Mutating a nanobody against a Spirosoma validum ester cyclase

The target is an ester cyclase from Spirosoma validum, or possibly one domain of it: MSLEENKQFMNSFIEEVINKKNLAAADKLVAEDFIEHLPFPGQGPGREGLKFALNSMFIGFPDMNWTVHEQIAEGERVVTRFSWTGTHQGDFMGIPATNKRVDVWGVVIDVVRDNLFSESRIIMDTIGLLQQVGVMA

The starting nanobody, numbered sequentially along its chain: QVQLVESGGGLVQAGGSLRLSCAASGSTFLIFRMGWYRQAPGKERELVAAILIGTGTTYYADSVKGRFTISRDNAKNTVYLQMNSLKPEDTAVYYCAAITVERFSEYWGQGTQVTVSS

Computed backbone of the complex, before any changes:
């Protein structure tokens, strides 16, 4: 796929799987042997590990919504600068719902290989997240 | 880089008590949550109790509420699990875990065996 097609592929994943809360769509978009290089706590290997991590986020923040701000592509890699918003309405990492809204920025480096989401290396402002839910100063 | 060392496991009669300790060392200033997990033979590892370092807020699995208490020594990077009214189903390897703020990285201790005889 072209560099622009790789960007659009990742935008489609964000919209269909994350923003629409459709974990089943990951079965067609994500490689079975998917690798998250910076796994979320409790995230197991592969596509099923990614689905577990996303579901955990959706339990904590059922209205989670990702916005793409910019993308850079080279080779098989797409770098996305994003932010997500949500309301802390469920359990998140053992923290009971606080009903606080959050706006969390992040950057992710994804690999698109063989028309599948194959690898990820994600970082987000976790200090800001914890401050906004009120469990850290 | 965080290292965790558990102690306090052992054999105890049903109805008895045991106190587990977990000492953290290394980059401990990054830790926002410490907790205890347990894994019984043939079972998956499960969260037992956790404490948020900044607020002291505690969380418990339903199966241990009212019997177990997690606490922290404010002067040390050590958490404790006081286990009262122990039952044979509490038999497991108990693992200390710490989560750091930067990327929610998880660090684990080596585990300590708790055996509750009927």
């Amino acid at each position: 796929m072209s560099l622009e097609e790789n960007k659009q592929f990742m935008n489609s994943f964000i919209e269909e799987v994350i923003n629409k809360k459709n974990l089943a769509a990951a079965d067609k978009l994500v490689a079975e042997d998917f690798i998250e290089h910076l796994p979320f706590p409790g995230q197991g290997p592969g596509r099923e590990g990614l689905k577990f991590a996303l579901n955990s986020m959706f339990i904590g923040f059922p209205d989670m919504n990702w916005t793409v701000h910019e993308q850079i592509a080279e080779g098989e890699r797409v770098v996305t600068r994003f932010s997500w918003t949500g309301t802390h309405q469920g359990d998140f990492m053992g923290i009971p719902a606080t009903n606080k809204r959050v706006d969390v920025w992040g950057v992710v480096i994804d690999v698109v290989r063989d028309n599948l989401f194959s690898e990820s290396r994600i970082i987000m402002d976790t200090i800001g997240l914890l401050q906004q839910v009120g469990v850290m100063a | 880089q965080v290292q965790l060392v558990e102690s306090g496991g052992g054999l105890v009669q049903a109805g008895g008590s045991l106190r587990l300790s977990c000492a953290a060392s290394g980059s401990t200033f990054l830790i926002f949550r410490m907790g205890w997990y347990r894994q019984a033979p043939g079972k998956e590892r499960e969260l037992v109790a956790a404490i948020l370092i900044g607020t002291g807020t505690t969380y418990y699995a339903d199966s241990v509420k009212g019997r177990f208490t997690i606490s922290r020594d404010n002067a040390k990077n050590t958490v404790y699990l006081q286990m009262n009214s122990l039952k044979p189903e509490d038999t497991a390897v108990y693992y200390c875990a710490a989560i750091t703020v930067e990327r929610f990285s998880e660090y684990w201790g080596q585990g300590t065996q708790v055996t509750v005889s009927s």

Every structure and binding outcome here is a prediction, and nothing has been measured.

Trial 1 gives the nanobody alanine in place of Arg33 (CDR1), methionine in place of Tyr59 (CDR2) and leucine in place of Arg103 (CDR3). Computed binding is essentially unchanged. The start has no reliable placement on the target. In the variant, Leu103 rests against the target's Leu38 and Ile123, Met59 grazes its Gly94, and Ala33 makes no lasting contact. The start remains the running best.

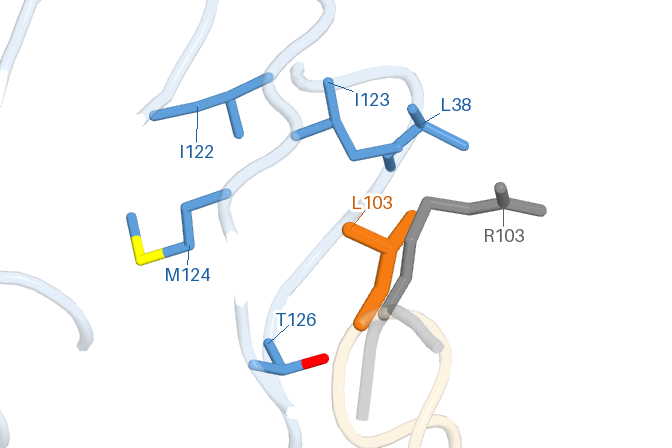
Leucine in place of Arg103 near the target's Leu38 and Ile123, with the old side chain gray, the new one orange and target residues blue. In every panel, a dashed line is a polar contact in that particular model; only those that persist from model to model count as bonds in the text.

Trial 2 tries glutamate in place of Arg33 and, in CDR2, arginine in place of Leu52 and lysine in place of Thr55. The variant underperforms the start in silico. Neither design docks convincingly, so contacts cannot explain the difference.

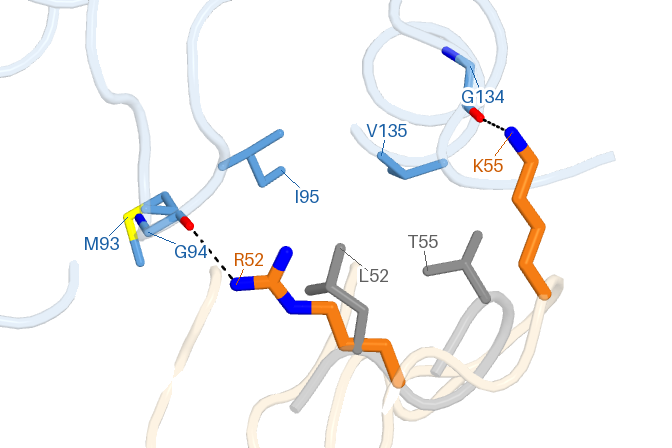
Arginine in place of Leu52 and lysine in place of Thr55, with the target's Met93, Ile95 and Val135.

Trial 3 puts glutamate in place of Phe104 in CDR3. Computed binding goes down. An aromatic ring has given way to a charge, but the placement stays too uncertain to show what is lost.

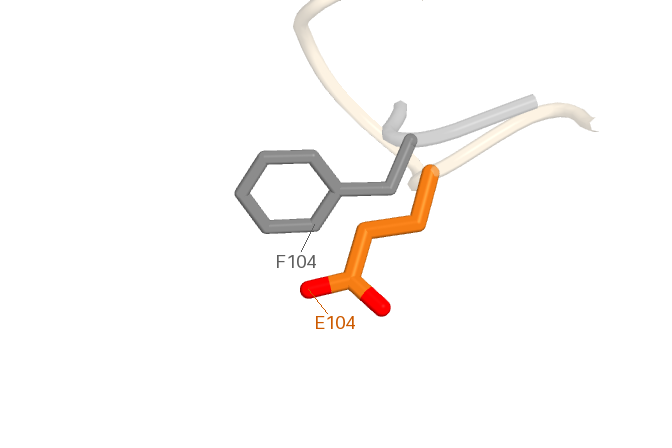
Glutamate in place of Phe104, with the old binder laid onto the new pose and no target residue close enough to draw.

Trial 4 tests valine in place of Phe104 and is inferior to the start by the score. Again no dependable pose emerges. Since valine is hydrophobic too, the ring's size or shape may matter.

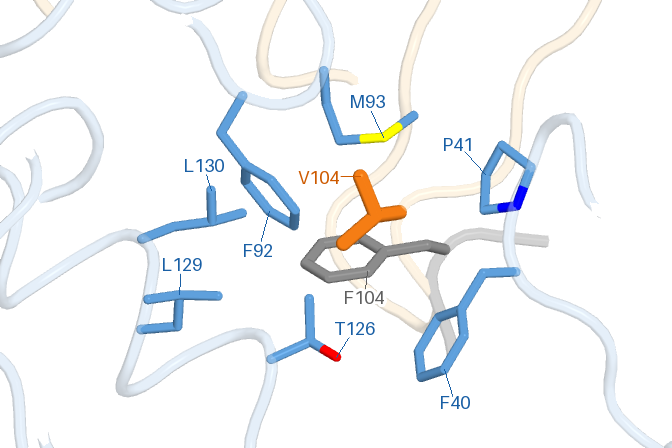
Valine in place of Phe104, with the target's Phe40, Pro41, Phe92 and Met93.

Trial 5 introduces glycine in place of Val101 in CDR3. Computed binding rises sharply. The nanobody now takes a defined position, with the backbone of Gly101 hydrogen-bonded to the target's Thr126. Glycine has no side chain and bends in ways valine cannot, which probably lets the loop approach this helix closely. This design becomes the running best.

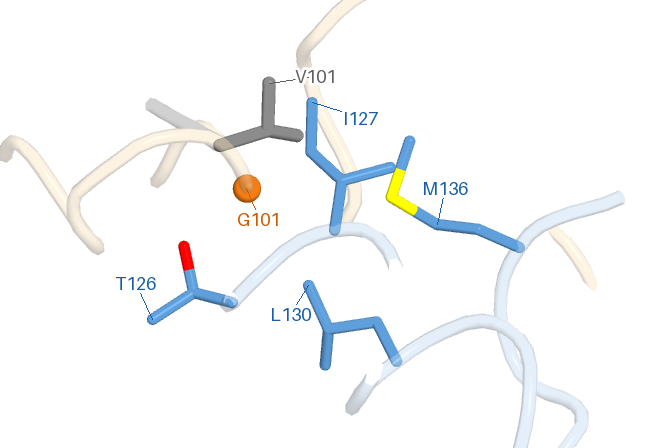
Glycine in place of Val101, beside the target's Thr126, Ile127, Leu130 and Met136.

Trial 6, with arginine in place of Phe104, is predicted to be severely damaging. In the running best, the ring nestles among the target's Phe40, Pro41, Phe92, Met93, Thr126, Leu129 and Leu130. With arginine the defined pose disappears, plausibly because burying a charge in this largely nonpolar pocket is costly.

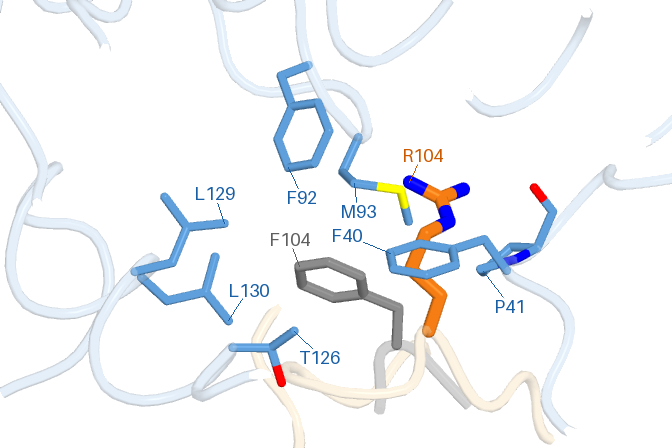
Arginine in place of Phe104, laid onto the earlier pose, near the target's Phe40, Phe92 and Leu130.

Trial 7 has serine in place of Phe104. It underperforms the running best by a wide margin in silico, and also fails to settle on the target. Small, polar serine would leave the pocket mostly empty, so avoiding a charge is apparently not enough.

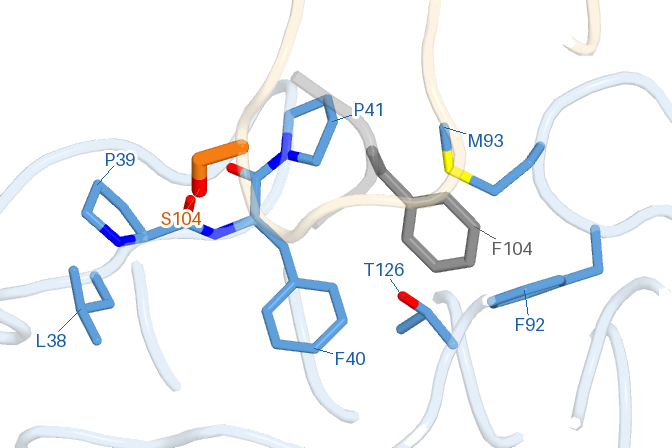
Serine in place of Phe104, laid onto the earlier pose, near the target's Phe40, Pro41 and Phe92.

Trial 8 puts leucine in place of Gly54 in CDR2, and computed binding goes up. Glycine only brushes the target's Val135, whereas leucine lies against Val135, Met136 and Ala137. Covering this hydrophobic tail seems to outweigh the loss of contacts between the nanobody's Thr55 and Val135, and between its Phe104 and the target's Phe40. Leu54 joins Gly101 in the running best.

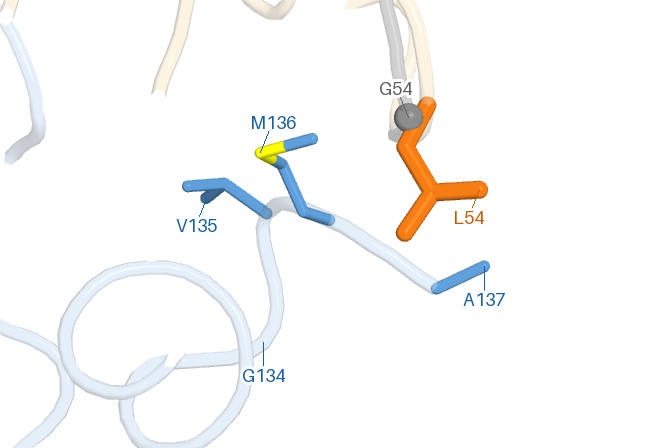
Leucine in place of Gly54, against the target's Val135, Met136 and Ala137.

Trial 9 combines aspartate in place of Arg33, aspartate in place of Leu52 and asparagine in place of Phe104. The result is far inferior by the score. Beforehand, Arg33 hydrogen-bonds to the backbone of the target's Met93, Leu52 leans on its Ile95, and Phe104 fills the pocket. Afterward no trustworthy pose remains. Polar groups on nonpolar surfaces are a likely cause, though the blame cannot be divided.

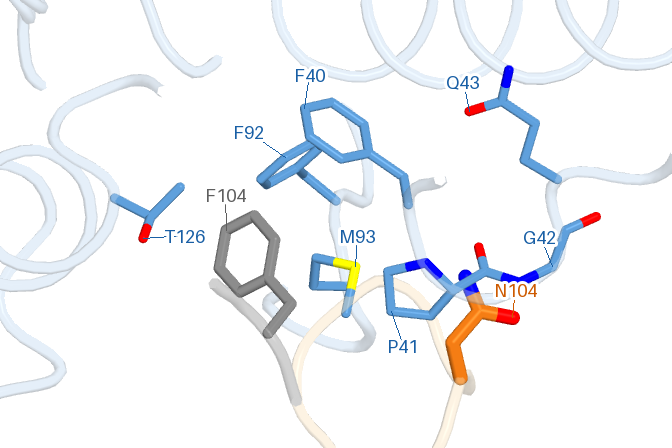
Asparagine in place of Phe104, laid onto the earlier pose, near the target's Pro41, Phe92 and Met93.

Trial 10 tries valine in place of Arg33, which is predicted to be damaging. Valine's side chain cannot make the hydrogen bond to the target's Met93 and finds no steady partner. The nanobody's Phe32 and Leu52 also come away from the target's Ile95, although Phe104 regains Phe40. Arginine may help hold CDR1 and CDR2 against this target loop.

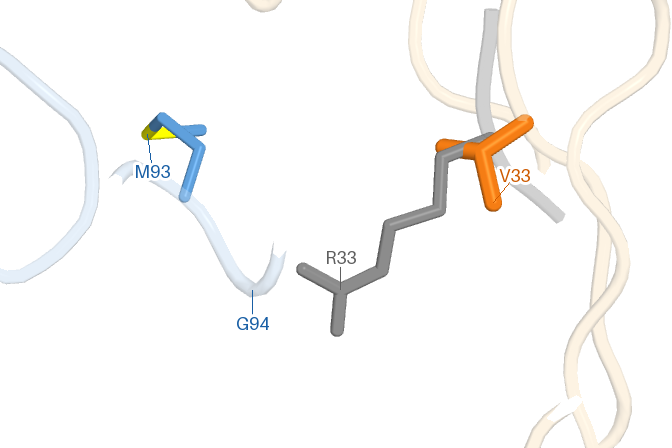
Valine in place of Arg33, near the target's Met93 and Gly94.

Trial 11 brings valine in place of Met34 (CDR1), with aspartate in place of Glu102 and arginine in place of Ser105 (both CDR3). The variant outperforms the running best in silico. Positions 34 and 105 make no consistent target contact before or after. Glu102 lies against the target's Ile127 and bonds through its backbone to Thr126, while the shorter aspartate only skims both. Phe104 recovers its contact with the target's Phe40, hinting at an indirect shift in the loop, but the contacts do not clearly explain the gain. All three mutations are carried forward.

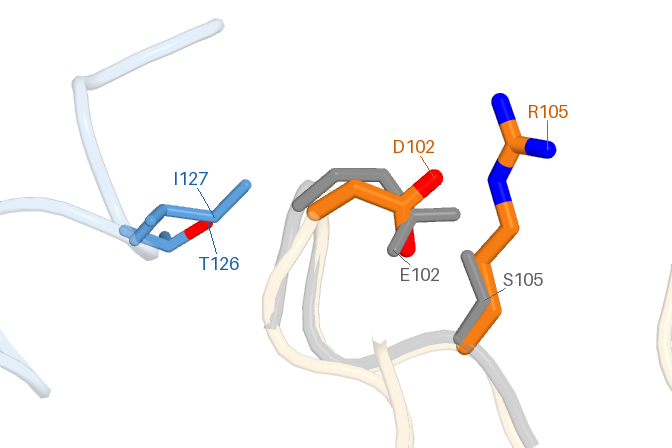
Aspartate in place of Glu102 and arginine in place of Ser105, with the target's Thr126 and Ile127.

Trial 12 uses glutamate in place of Leu52, arginine in place of Gly101 and isoleucine in place of Phe104. Computed binding falls steeply, and the docking becomes uncertain. In the running best, Gly101 makes backbone hydrogen bonds with the target's Thr126 and Ile127, an approach that arginine could obstruct. The charge beside the target's Ile95 and the missing ring could also contribute.

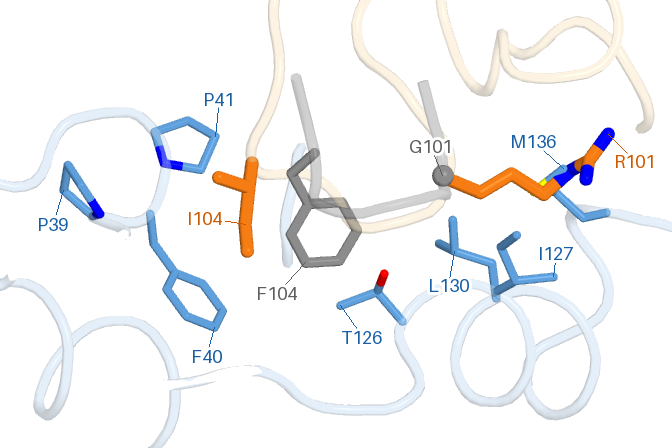
Isoleucine in place of Phe104 and arginine in place of Gly101, laid onto the earlier pose, near the target's Phe40, Thr126 and Ile127.

Trial 13 has isoleucine in place of Leu54, histidine in place of Asp102 and glutamate in place of Phe104. The set is predicted to be highly damaging, and leaves no credible pose. Leu54 had covered the target's tail, while Asp102 had touched the helix only lightly. Glutamate in the nonpolar pocket is the leading suspect, given trial 3, but it is not isolated here.

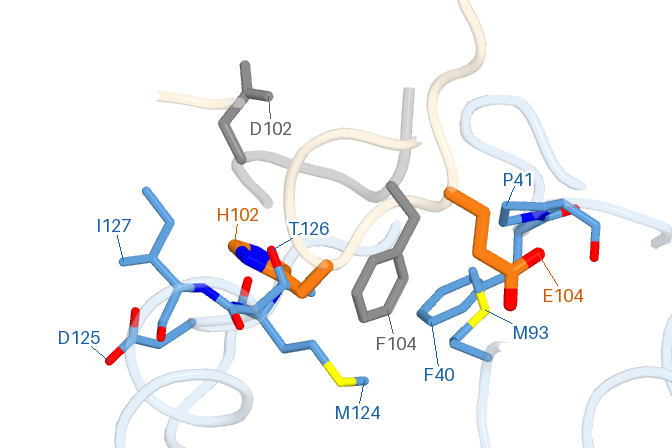
Glutamate in place of Phe104 and histidine in place of Asp102, laid onto the earlier pose, near the target's Phe40, Met93 and Thr126.

Trial 14 restores glutamate in place of Asp102 and is predicted to be tolerated, with no clear change. Either acid only grazes the target's Thr126 and Ile127. This suggests that the gain in trial 11 owes more to Val34, Arg105 or both. The running best keeps aspartate.

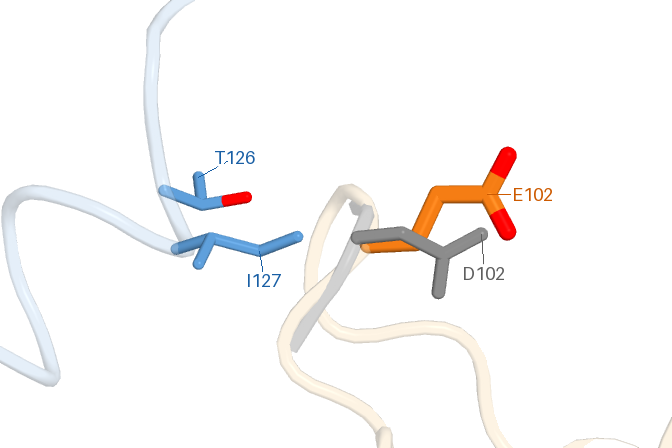
Glutamate in place of Asp102, beside the target's Thr126 and Ile127.

Trial 15 puts isoleucine in place of Gly101 and is much inferior by the score. Isoleucine keeps the hydrogen bond to the target's Thr126 and presses against Ile127, Leu130 and Met136, but loses the backbone bond with Ile127. Elsewhere, the nanobody's Thr55 reaches the target's Val135, Ile99 meets Pro41, and Asp102 bonds to Thr126. However, Leu54 leaves the target's Val135 and Ala137, and Phe104 leaves Phe40. The branched side chain seems to wedge the interface into a poorer fit, despite the new contacts.

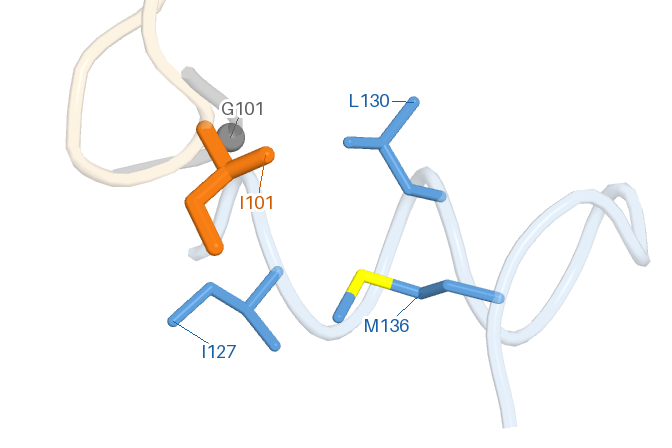
Isoleucine in place of Gly101, against the target's Ile127, Leu130 and Met136.

Trial 16 combines alanine in place of Gly101, tyrosine in place of Arg103 and methionine in place of Phe104. It underperforms in silico. Alanine retains the bond to the target's Thr126 and touches Ile127 and Met136, but lacks the backbone bond with Ile127. Tyrosine rests on the target's Ile123 as arginine does, without the backbone bond to Thr126. Methionine occupies most of the pocket but misses the target's Met93. Any of these losses could matter.

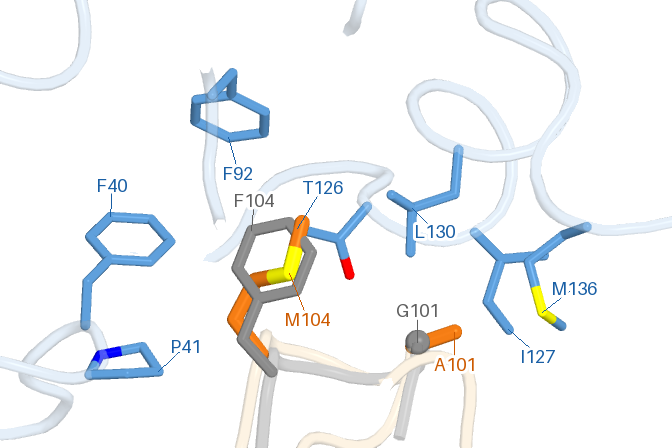
Methionine in place of Phe104 and alanine in place of Gly101, near the target's Phe40, Phe92 and Ile127.

Trial 17 tests lysine in place of Phe32 (CDR1), isoleucine in place of Arg33 and isoleucine in place of Leu54. Computed binding drops heavily, and the nanobody loses its defined position. Phe32 had sat against the target's Ile95, Leu130 and Met136, a greasy patch that probably suits lysine poorly. Arg33, by now only skimming the target's Met93 and Gly94, and Leu54 on the tail change too, so the cause remains open.

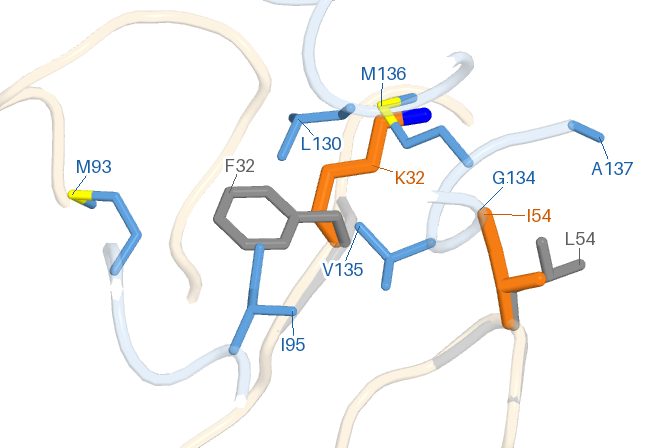
Lysine in place of Phe32 and isoleucine in place of Leu54, laid onto the earlier pose, near the target's Ile95, Leu130 and Met136.

The best design overall comes from trial 11 and carries Val34, Leu54, Gly101, Asp102 and Arg105. It is far superior to the start by the score, and its interface is modelled with confidence.

Its sequence is: QVQLVESGGGLVQAGGSLRLSCAASGSTFLIFRVGWYRQAPGKERELVAAILILTGTTYYADSVKGRFTISRDNAKNTVYLQMNSLKPEDTAVYYCAAITGDRFREYWGQGTQVTVSS

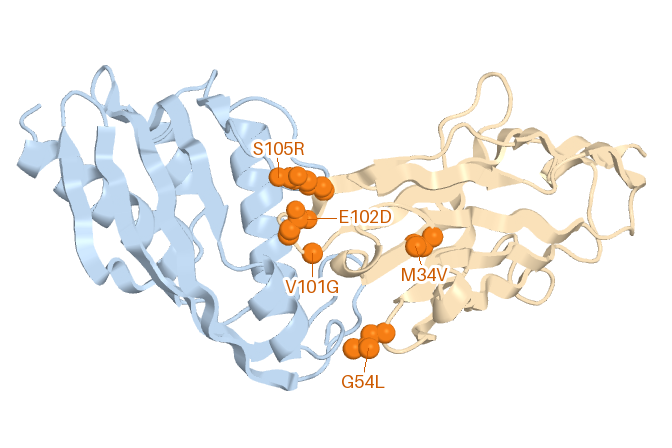
The final complex, with the target pale blue, the nanobody pale orange and side chains that differ from the start as orange spheres.

The predictions favor a binder that covers this target's nonpolar surface and brings its CDR3 backbone close to the helix at Thr126 and Ile127. That means glycine at nanobody position 101 and phenylalanine at 104, in the pocket lined by the target's Phe40, Pro41, Phe92, Met93, Thr126 and Leu130. Leucine at 54 suits the target's tail from Val135 to Ala137.

Hydrophobic side chains complete the modelled interface, with the nanobody's Phe32 on the target's Ile95, Leu130 and Met136, Leu52 on Ile95, and Ile99 on Met93. The nanobody's Arg103 rests on the target's Ile123 and bonds through its backbone to Thr126. Arginine is favored over valine at 33, either acid serves at 102, and Val34 and Arg105 are best kept together. The predictions argue against branched side chains at 101 and small, polar or charged ones at 104. Less firmly, since these appear only in combinations, they also disfavor charges at 32 and 52.